# Antibody Recognition of a Rhodanese Domain

## The starting design and how it sits

The target is a rhodanese domain-containing protein from Methylococcales, and the binder is an antibody Fv, a heavy-chain and a light-chain variable domain. Structures are modelled, and every stated effect on binding is computed, not measured at the bench.

Target sequence: MGLFGNYFGAREGFVKTLYKSGEKKYEGHIKAGKQYGLWTGFYKSGQKKNEVHFENGKKIGLNTIWFENGQKSGEEIYKDDELDGSYTEWFEDGRVKCKAVFKEGVLVEKDGEFVG

Starting design: VH: QVQLTESGPGLVAPSQSLSITCTVSGFSLTKRAVHWVRQPPGKGLEWLVVISNEEYKSYNSALKSRLSISKDNSKSQVFLKMNSLQTDDTAMYYCARLSRDYYWGQGTTLTVSS VL: DIELTQSPATLSVTPGDSVSLSCRASQSVFFSLHWYQQKSHESPRLLIKYMFSLESGIPSRFSGSGSGTDFTLSINSVETEDFGMYFCQQPSIFQSTFGGGTKLEIK

In silico complex, binder last:
């Protein structure tokens, strides 16, 4: 269940969801009915798939996505539920696919070139 | 009080072009992106295009050849153009701010009929 | 591109019933899945952000759950004001995707 009780409804506490086979799928905390703090997703193998930070149901700070082989597939910086900072995507072999910079939710640089 | 308001021609003949204006208030187009989304009668929402604060533009790939978007920051207006209209382009057209707090316009109906 | 498939297309229920609406993504979107309600002659209304964060003013009978590719909007004890269209959305800065919608109608 969780440290503080059941997720369902407008509750506070730890939430954990499992794959049908029993492995941890994702977990995190709810405060006042909204996502709060670090939320982590997992592959069936137990490897991390995602890390997303929330405050009051809004994304904040560093959010990271991984391929199952452990390589990062994405990194995003959020401020108050909007992209604000570096944005990077990778291919499965670790090569950079795309880099961007956002300010206040809008793209201002892509692959080293100013946009607009 | 954030508001977005669409204005367009209402009725257009096939093969003609659509021009729709979104007028915004309560925020600056130099700070926020604006999206266009349409909805055929009785059907779902279809995202069309976005224009960012710095004029980055991204289009629905299936419609890209027929769409263009521009804006005038000083007039707080975003302009959507769609060429080569067909009857299946008949829809409600919305402009929207889809970030932080989400706001939708009331929509403007386009009917494409011969 | 990511495709979102909603099912069923139409769901006929009696007020008081509890229902679940499904949205499936063609590839994982993790928690990045929003739910909208649209009543007749109105603009879409955001209900839930990021799979299960209920927006301010939305009744607690609405809830969301999911698994990165399979998402559910649940309505516990449908009220007459709940009839209308429901859409899922995968938000994206570069391109956004909506599902085809589920019509919730009175039986």
């Amino acid at each position: 269940m969780g440290l503080f009780g059941n997720y369902f409804g407008a509750r506070e506490g730890f939430v954990k969801t499992l794959y049908k086979s029993g492995e941890k799928k994702y977990e995190g905390h709810i405060k006042a009915g909204k996502q709060y703090g670090l939320w982590t997703g997992f592959y069936k193998s137990g490897q991390k798939k995602n890390e997303v930070h929330f405050e009051n149901g809004k994304k904040i700070g560093l959010n990271t996505i991984w391929f199952e082989n452990g390589q990062k597939s994405g990194e995003e910086i959020y401020k108050d539920d909007e992209l604000d900072g570096s944005y990077t995507e990778w291919f499965e072999d670790g090569r950079v696919k795309c880099k961007a910079v956002f300010k206040e939710g809008v793209l201002v640089e892509k692959d080293g070139e100013f946009v607009g | 009080q954030v508001q977005l308001t669409e204005s367009g021609p209402g009725l257009v003949a096939p093969s003609q072009s659509l021009s729709i204006t979104c007028t915004v208030s309560g925020f600056s187009l130099t700070k926020r992106a604006v999206h266009w989304v349409r909805q055929p009668p009785g059907k779902g929402l279809e995202w069309l295009v976005v224009i960012s604060n710095e004029e980055y533009k991204s289009y629905n790939s299936a419609l890209k050849s027929r769409l263009s978007i521009s804006k005038d920051n000083s007039k707080s207006q975003v302009f959507l153009k769609m060429n080569s209209l067909q009857t299946d382009d008949t829809a409600m057209y919305y402009c929207a701010r889809l970030s932080r707090d989400y706001y939708w316009g009331q929509g403007t109906t386009l009917t494409v009929s011969s | 591109d990511i495709e979102l498939t909603q099912s069923p297309a139409t769901l006929s229920v009696t007020p008081g019933d509890s229902v679940s609406l499904s949205c499936r993504a063609s590839q994982s979107v993790f928690f990045s899945l929003h739910w909208y309600q649209q009543k007749s002659h109105e603009s879409p209304r955001l209900l839930i952000k990021y799979m299960f964060s209920l927006e301010s003013g939305i009744p607690s009978r609405f809830s969301g759950s999911g698994s990165g590719t399979d998402f559910t909007l649940s309505i516990n004890s449908v009220e007459t004001e709940d009839f209308g269209m429901y859409f899922c959305q995968q938000p994206s800065i570069f391109q956004s995707t909506f599902g085809g919608g589920t019509k919730l109608e009175i039986k």

Antibody residues are numbered sequentially along each chain.

The heavy chain faces an acidic loop of the target and a nearby strand. Heavy-chain Arg32 and Arg100 form salt bridges with target Glu82, and Arg100 also pairs with target Asp80. Heavy-chain Asn53 and Tyr56 lie on the nonpolar strand surface around target Val106, Leu107 and Val115. The light chain covers neighbouring strands. Its Phe31 and Phe52 rest on target Trp39, Tyr50 hydrogen-bonds with target Asp81, and Ile93 and Phe94 meet target Phe102.

## Heavy-chain loops and the acidic loop

The first variant carries heavy-chain p.Asn53Asp/p.Glu54Asp/p.Arg100Lys. Asn53 lies against target Val106, Glu54 only grazes target Leu107, and Arg100 pairs with target Asp80 and Glu82. The triple substitution is predicted to impair binding, so the starting design remains the running best. The model gives no dependable placement for the new side chains. Lysine keeps the positive charge but lacks arginine's broad, flat head group, which may weaken its hold on two acids; the other two changes could contribute as well.

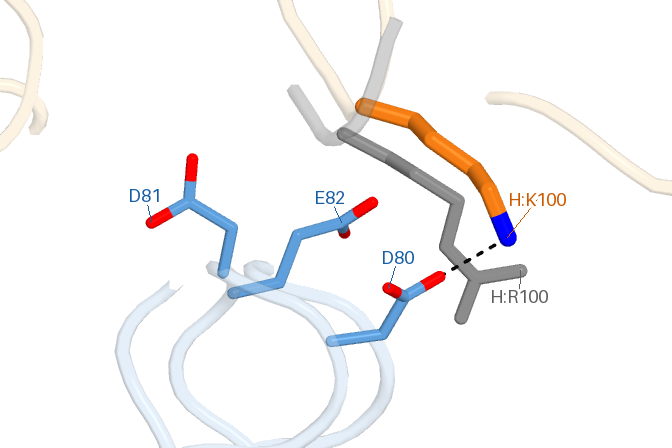
Heavy-chain p.Arg100Lys near target Asp80, Asp81 and Glu82, with the old side chain gray, the new one orange and target residues blue. Each close-up shows one of several predicted models, with close polar atoms joined by dashes; a bond that most other predictions lack is treated as absent in the text.

The next variant, heavy-chain p.Ala33Arg/p.Ser58Asn, changes two residues with no steady target contact. Predicted affinity rises, and both substitutions are carried forward. The pose shifts. Arg33 forms a salt bridge with target Glu82, taking over from heavy-chain Arg32, and its side chain hydrogen-bonds to the backbone of target Glu104. Asn58 packs against target Val106 and Leu107 and bonds to the latter's backbone. A positive charge facing an acid probably helps, though the two changes are not separated.

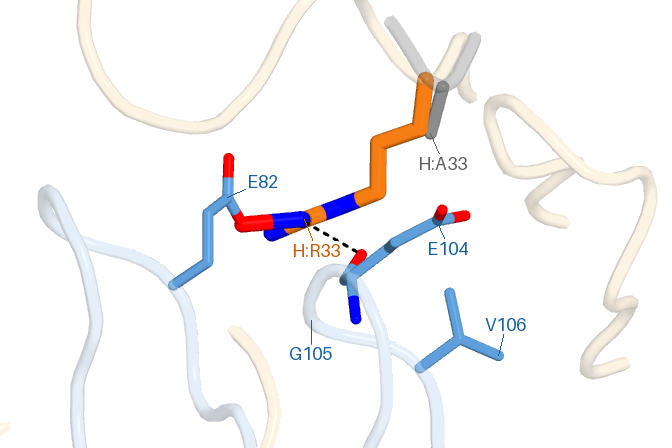
Heavy-chain p.Ala33Arg near target Glu82, Glu104, Gly105 and Val106, with the old binder laid onto the new pose.

Heavy-chain p.Glu55Asp/p.Arg100Lys follows. Glu55 has no steady contact, whereas Arg100 now makes salt bridges with target Asp80 and Glu82, plus hydrogen bonds involving target Asp80 and Asp81. The modelled interface deteriorates, and the running best stands. The new side chains cannot be placed with confidence. Since Glu55 touches little, suspicion falls on the loss of arginine's multiple contacts, but this pair cannot prove it.

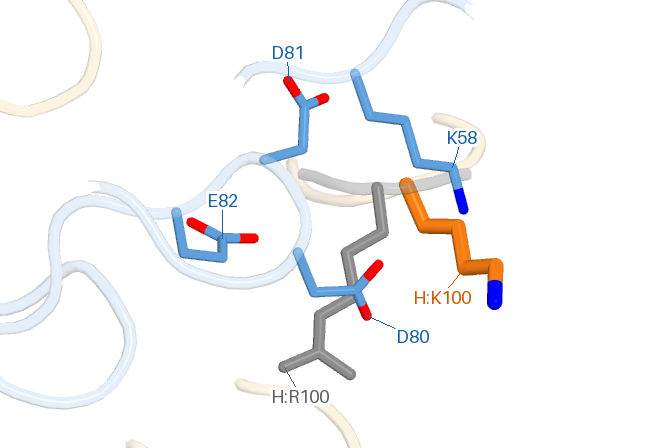
Heavy-chain p.Arg100Lys near target Lys58, Asp80, Asp81 and Glu82.

A further variant combines heavy-chain p.Asn53Asp/p.Arg100Lys/light-chain p.Ile93Val. Asn53 now rests on target Glu104, Arg100 holds the acidic loop as before, and light-chain Ile93 makes only light contact with target Tyr87 and Phe102. Predicted affinity falls sharply, and nothing is kept. No reliable new contacts can be read from the model. An aspartate beside target Glu104 would set two negative charges near each other, a plausible part of the cost.

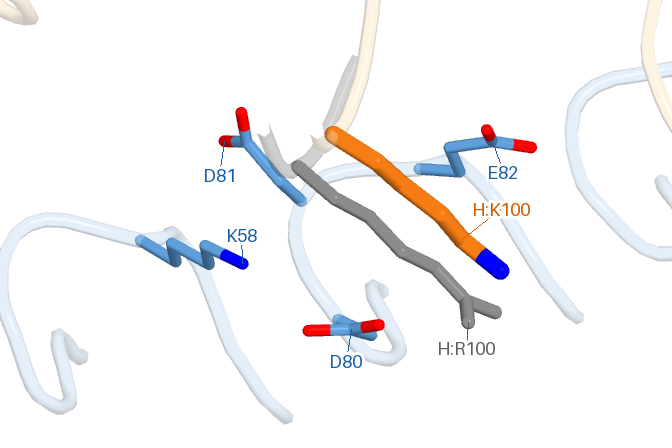
Heavy-chain p.Arg100Lys, from the variant with three substitutions, near target Lys58, Asp80, Asp81 and Glu82.

## Light-chain CDR-L1 and CDR-L2, with their neighbours

Attention moves to light-chain p.Phe30Tyr/p.Tyr50His/p.Phe52Tyr. Phe30 packs against target Ile65. Tyr50 covers target Phe54, Lys59 and Asp81 and hydrogen-bonds to that aspartate, while Phe52 covers target Gln35 and Trp39. Together the substitutions are predicted to impair binding, and the running best is unchanged. The new contacts are uncertain. Histidine's smaller ring may replace tyrosine's broad contact poorly, but any of the three could be responsible.

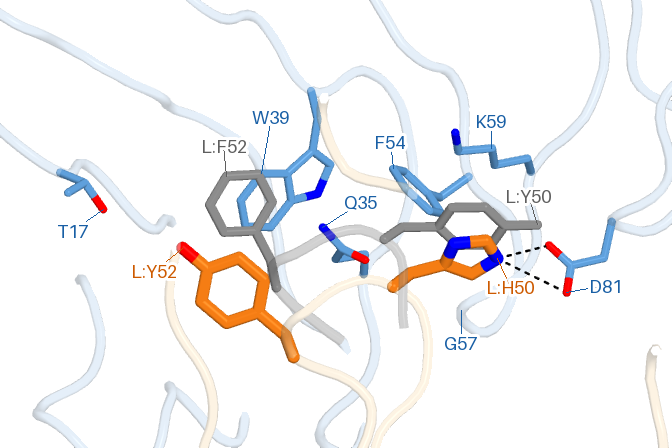
Light-chain p.Tyr50His and p.Phe52Tyr near target Thr17, Gln35, Trp39, Phe54, Gly57, Lys59 and Asp81.

Heavy-chain p.Tyr56Glu/light-chain p.Ile93Pro comes next. Tyr56 packs on target Lys103, Val106 and Val108; Ile93 still has only light contact with target Tyr87 and Phe102. Predicted affinity is lower, so both residues revert. In a shifted pose, Glu56 merely brushes target Leu107 and Val115, while Pro93 rests on target Leu83. Heavy-chain Arg33 and Val50 also lose packing. A charged side chain seems a poor match for a largely nonpolar patch, though proline's share is unknown.

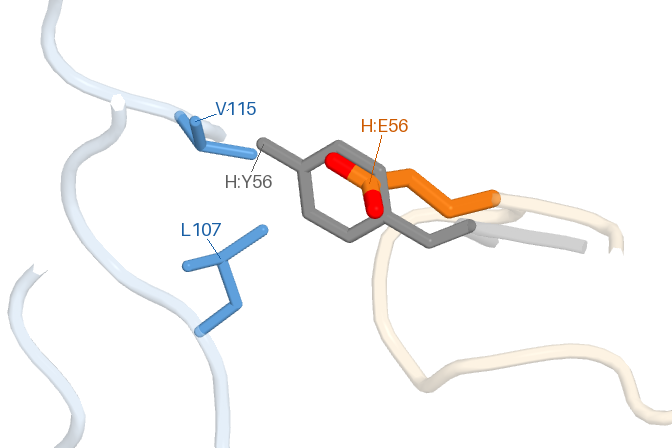
Heavy-chain p.Tyr56Glu near target Leu107 and Val115, with the old binder laid onto the new pose.

The following variant pairs heavy-chain p.Asp101Glu/light-chain p.Tyr50Phe. Asp101 forms a salt bridge with target Lys58, and Tyr50 has its packing and hydrogen bond at target Asp81. The modelled interface deteriorates, leaving the running best in place. Neither new side chain has a trustworthy position. Phenylalanine cannot make the hydrogen bond that tyrosine's hydroxyl allows, which may matter here; the longer acid at position 101 is an alternative cause.

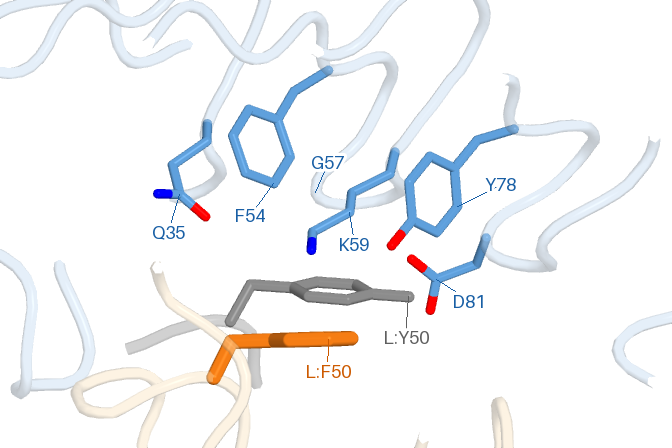
Light-chain p.Tyr50Phe near target Gln35, Phe54, Gly57, Lys59, Tyr78 and Asp81.

Light-chain p.Tyr50Phe/p.Phe52Tyr removes one hydroxyl and adds another. The original Tyr50 bonds to target Asp81, and the original Phe52 packs on target Gln35 and Trp39. This exchange, too, is predicted to impair binding and is set aside. The model does not settle where the new rings lie. Losing the polar group beside target Asp81 is again a reasonable suspect, without being isolated from the change at position 52.

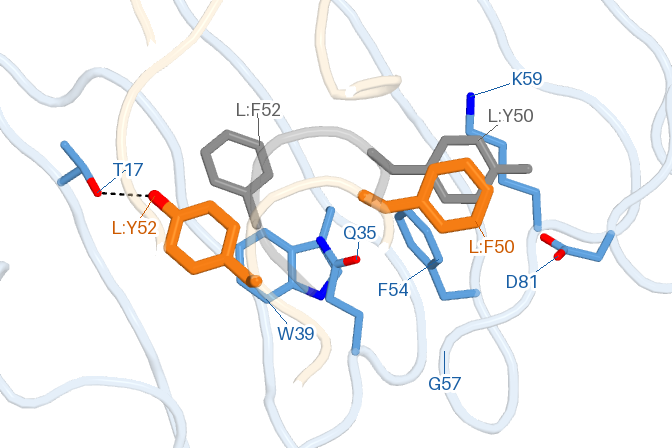
Light-chain p.Phe52Tyr and p.Tyr50Phe near target Thr17, Gln35, Trp39, Phe54, Gly57, Lys59 and Asp81.

## CDR-H3, CDR-L3 and the central contacts

Heavy-chain p.Arg100Lys/light-chain p.Ile93Leu revisits two positions. Arg100 still grips target Asp80 and Glu82, and Ile93 still makes slight contact with target Tyr87 and Phe102. Predicted affinity falls, and the running best keeps its arginine and isoleucine. New contacts cannot be assigned confidently. Lysine's narrower head group may again serve the acidic loop less well, but leucine's effect remains mixed in.

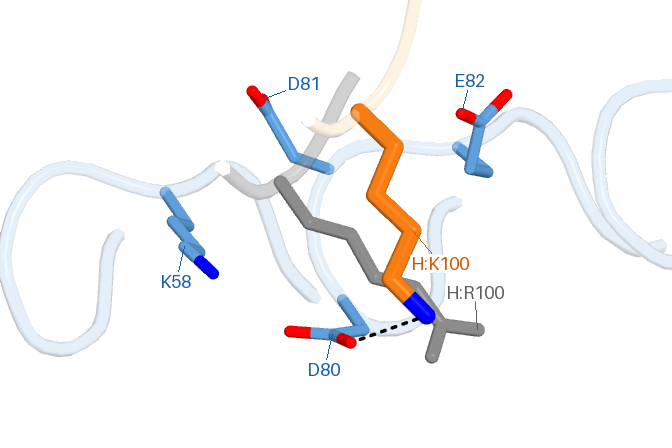
Heavy-chain p.Arg100Lys, paired with a CDR-L3 substitution, near target Lys58, Asp80, Asp81 and Glu82.

Both chains change at position 52 in heavy-chain p.Ser52Val/light-chain p.Phe52Leu. The serine packs on target Val106; the phenylalanine packs on target Gln35 and Trp39. The modelled interface improves by a large margin, and both substitutions join the running best. Heavy-chain Val52 stays on target Val106, while light-chain Leu52 reaches target Tyr26 as well as Gln35 and Trp39. The pose shifts, and light-chain Met51 also gains packing on target Tyr26. Nonpolar side chains suit these surfaces, a likely but unseparated contribution from each.

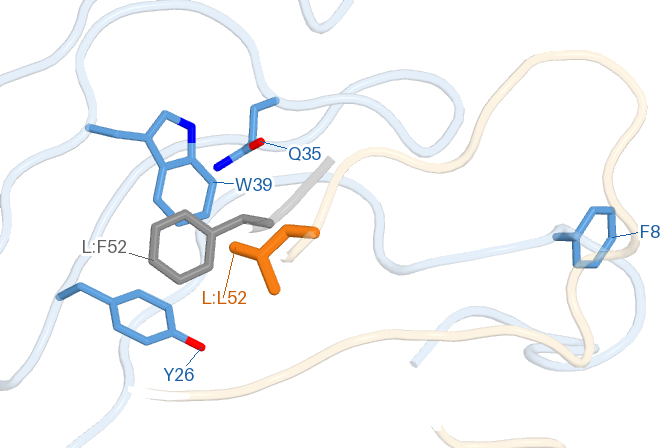
Light-chain p.Phe52Leu near target Phe8, Tyr26, Gln35 and Trp39.

On this new background, heavy-chain p.Asn53Asp/p.Arg100Lys/light-chain p.Ile93Val is tried again. Asn53 only skims target Val106, Leu107 and Val115; Arg100 pairs with target Asp80 and packs on Glu82; Ile93 packs on target Leu83 and Phe102. Binding is predicted to suffer badly, so the set is dropped. Lys100 retains the salt bridge to target Asp80 but loses its packing on Glu82. Asp53 has no steady contact, and Val93 keeps isoleucine's partners. These modest differences do not fully explain so large a fall.

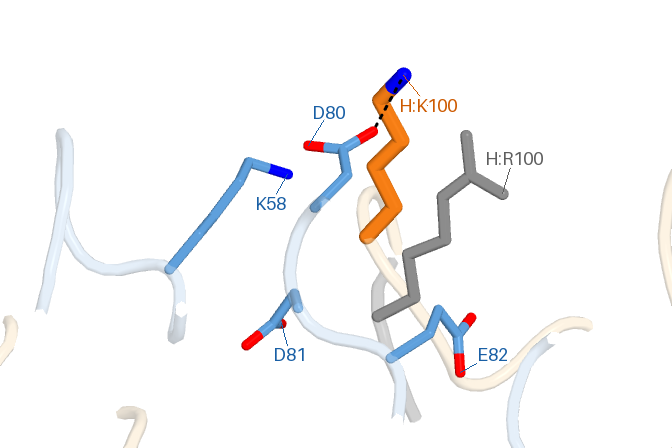
Heavy-chain p.Arg100Lys on the updated background, near target Lys58, Asp80, Asp81 and Glu82.

Heavy-chain p.Arg32Ser/p.Tyr56Ile trims two side chains. Arg32 hardly meets target Glu104, whereas Tyr56 packs on target Leu107 and Val115. Predicted affinity is essentially unchanged, and neither substitution is adopted. Ser32 has no steady contact and Ile56 only skims target Leu107, but heavy-chain Arg100 gains a salt bridge with target Glu82. That new charge pairing may offset the lost packing.

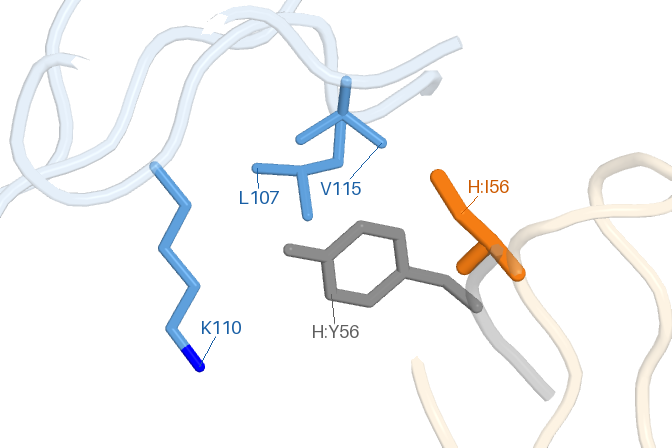
Heavy-chain p.Tyr56Ile near target Leu107, Lys110 and Val115.

Next comes heavy-chain p.Lys31Gly/p.Tyr56Leu/light-chain p.Ile93Val. Lys31 barely reaches target Glu104 and Val106, Tyr56 packs on target Leu107 and Val115, and Ile93 on target Leu83 and Phe102. Predicted affinity is higher, and all three substitutions are carried forward. After a shift in pose, Gly31 forms a backbone-to-backbone hydrogen bond with target Leu107. Leu56 moves to target Lys110, and Val93 touches target Leu83 and Tyr87. Heavy-chain Arg100 loses its salt bridge with target Asp80 but packs on Asp81. The new backbone bond may help, though the gain belongs to the set.

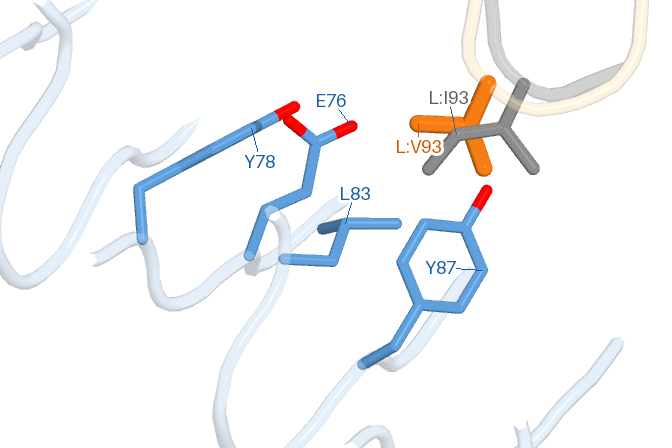
Light-chain p.Ile93Val near target Glu76, Tyr78, Leu83 and Tyr87, with the old binder laid onto the new pose.

## CDR-H2 and CDR-L2 together

Heavy-chain p.Leu56Ile/light-chain p.Tyr50Asp starts from Leu56 packed on target Lys110. Tyr50 packs on target Phe54, Lys59 and Asp81, bonds to that aspartate, and uses its own backbone to bond target Gln35. The pair is predicted to impair binding, so the running best holds. Ile56 still packs on target Lys110, but Asp50 places a negative charge close to target Asp81. Repulsion between these like charges is the likeliest reason.

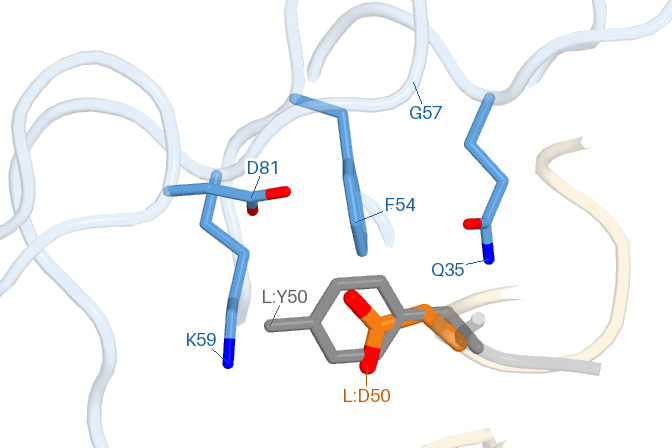
Light-chain p.Tyr50Asp near target Gln35, Phe54, Gly57, Lys59 and Asp81.

Heavy-chain p.Val52Leu/light-chain p.Leu52Trp enlarges both residues 52. Val52 packs on target Leu107, and light-chain Leu52 on target Ile30 and Gln35. The modelled interface deteriorates greatly, and neither change is kept. In the shifted pose, heavy-chain Leu52 hardly touches target Glu104, while Trp52 packs on target Val15, Thr17 and Trp39. The added bulk may disturb the fit, even though heavy-chain Arg100 regains a salt bridge with target Asp80.

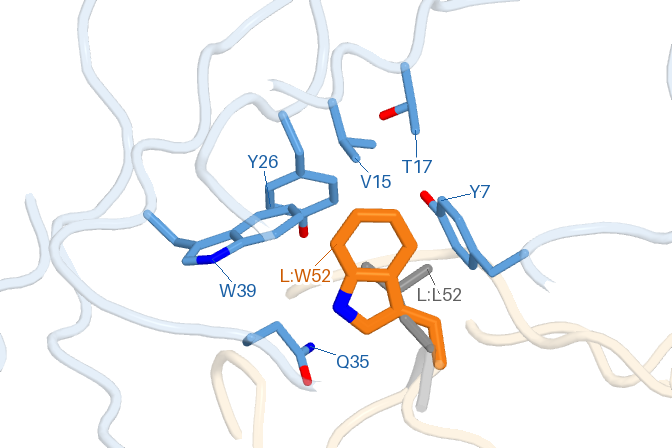
Light-chain p.Leu52Trp near target Tyr7, Val15, Thr17, Tyr26, Gln35 and Trp39, with the old binder laid onto the new pose.

The overall best is therefore the variant that introduced heavy-chain Gly31 and Leu56 with light-chain Val93, on top of the earlier gains. Its predicted affinity is far higher than that of the starting design.

Final design: VH: QVQLTESGPGLVAPSQSLSITCTVSGFSLTGRRVHWVRQPPGKGLEWLVVIVNEELKNYNSALKSRLSISKDNSKSQVFLKMNSLQTDDTAMYYCARLSRDYYWGQGTTLTVSS VL: DIELTQSPATLSVTPGDSVSLSCRASQSVFFSLHWYQQKSHESPRLLIKYMLSLESGIPSRFSGSGSGTDFTLSINSVETEDFGMYFCQQPSVFQSTFGGGTKLEIK

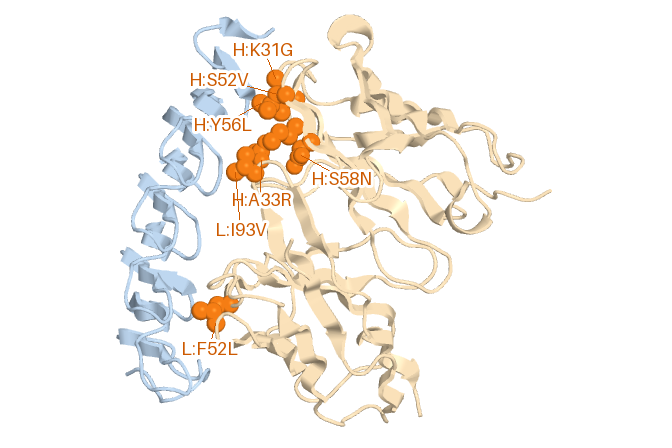
The whole final complex, with the target pale blue, the binder pale orange and side chains that differ from the start shown as orange spheres.

## What this target wants from a binder

The predictions favor positive charge opposite the target's acidic loop, Asp80 to Glu82. Heavy-chain Arg33 and Arg100 and light-chain Lys49 supply it. Lysine at heavy-chain position 100 appears only in variants that fare worse, always with other changes, so keeping arginine is the cautious choice.

Near target Val106 and Leu107, they favor a compact nonpolar residue at heavy-chain position 52: valine belongs to a large gain, leucine to a large loss. Heavy-chain position 56 accepts tyrosine or leucine, and isoleucine is at least tolerated; glutamate is best avoided. Aspartate at position 53 also looks unpromising, though it is never tested without Lys100.

On the light chain, Tyr50 deserves protection, as it combines ring packing with a hydrogen bond to target Asp81. Histidine, phenylalanine and aspartate all accompany losses there, and aspartate adds a clear charge conflict. At light-chain position 52, leucine is favored over tyrosine or tryptophan. Position 93 is less certain, since valine occurs in both better and worse variants. Most of these lessons rest on combined substitutions, so single changes would be the natural way to test them.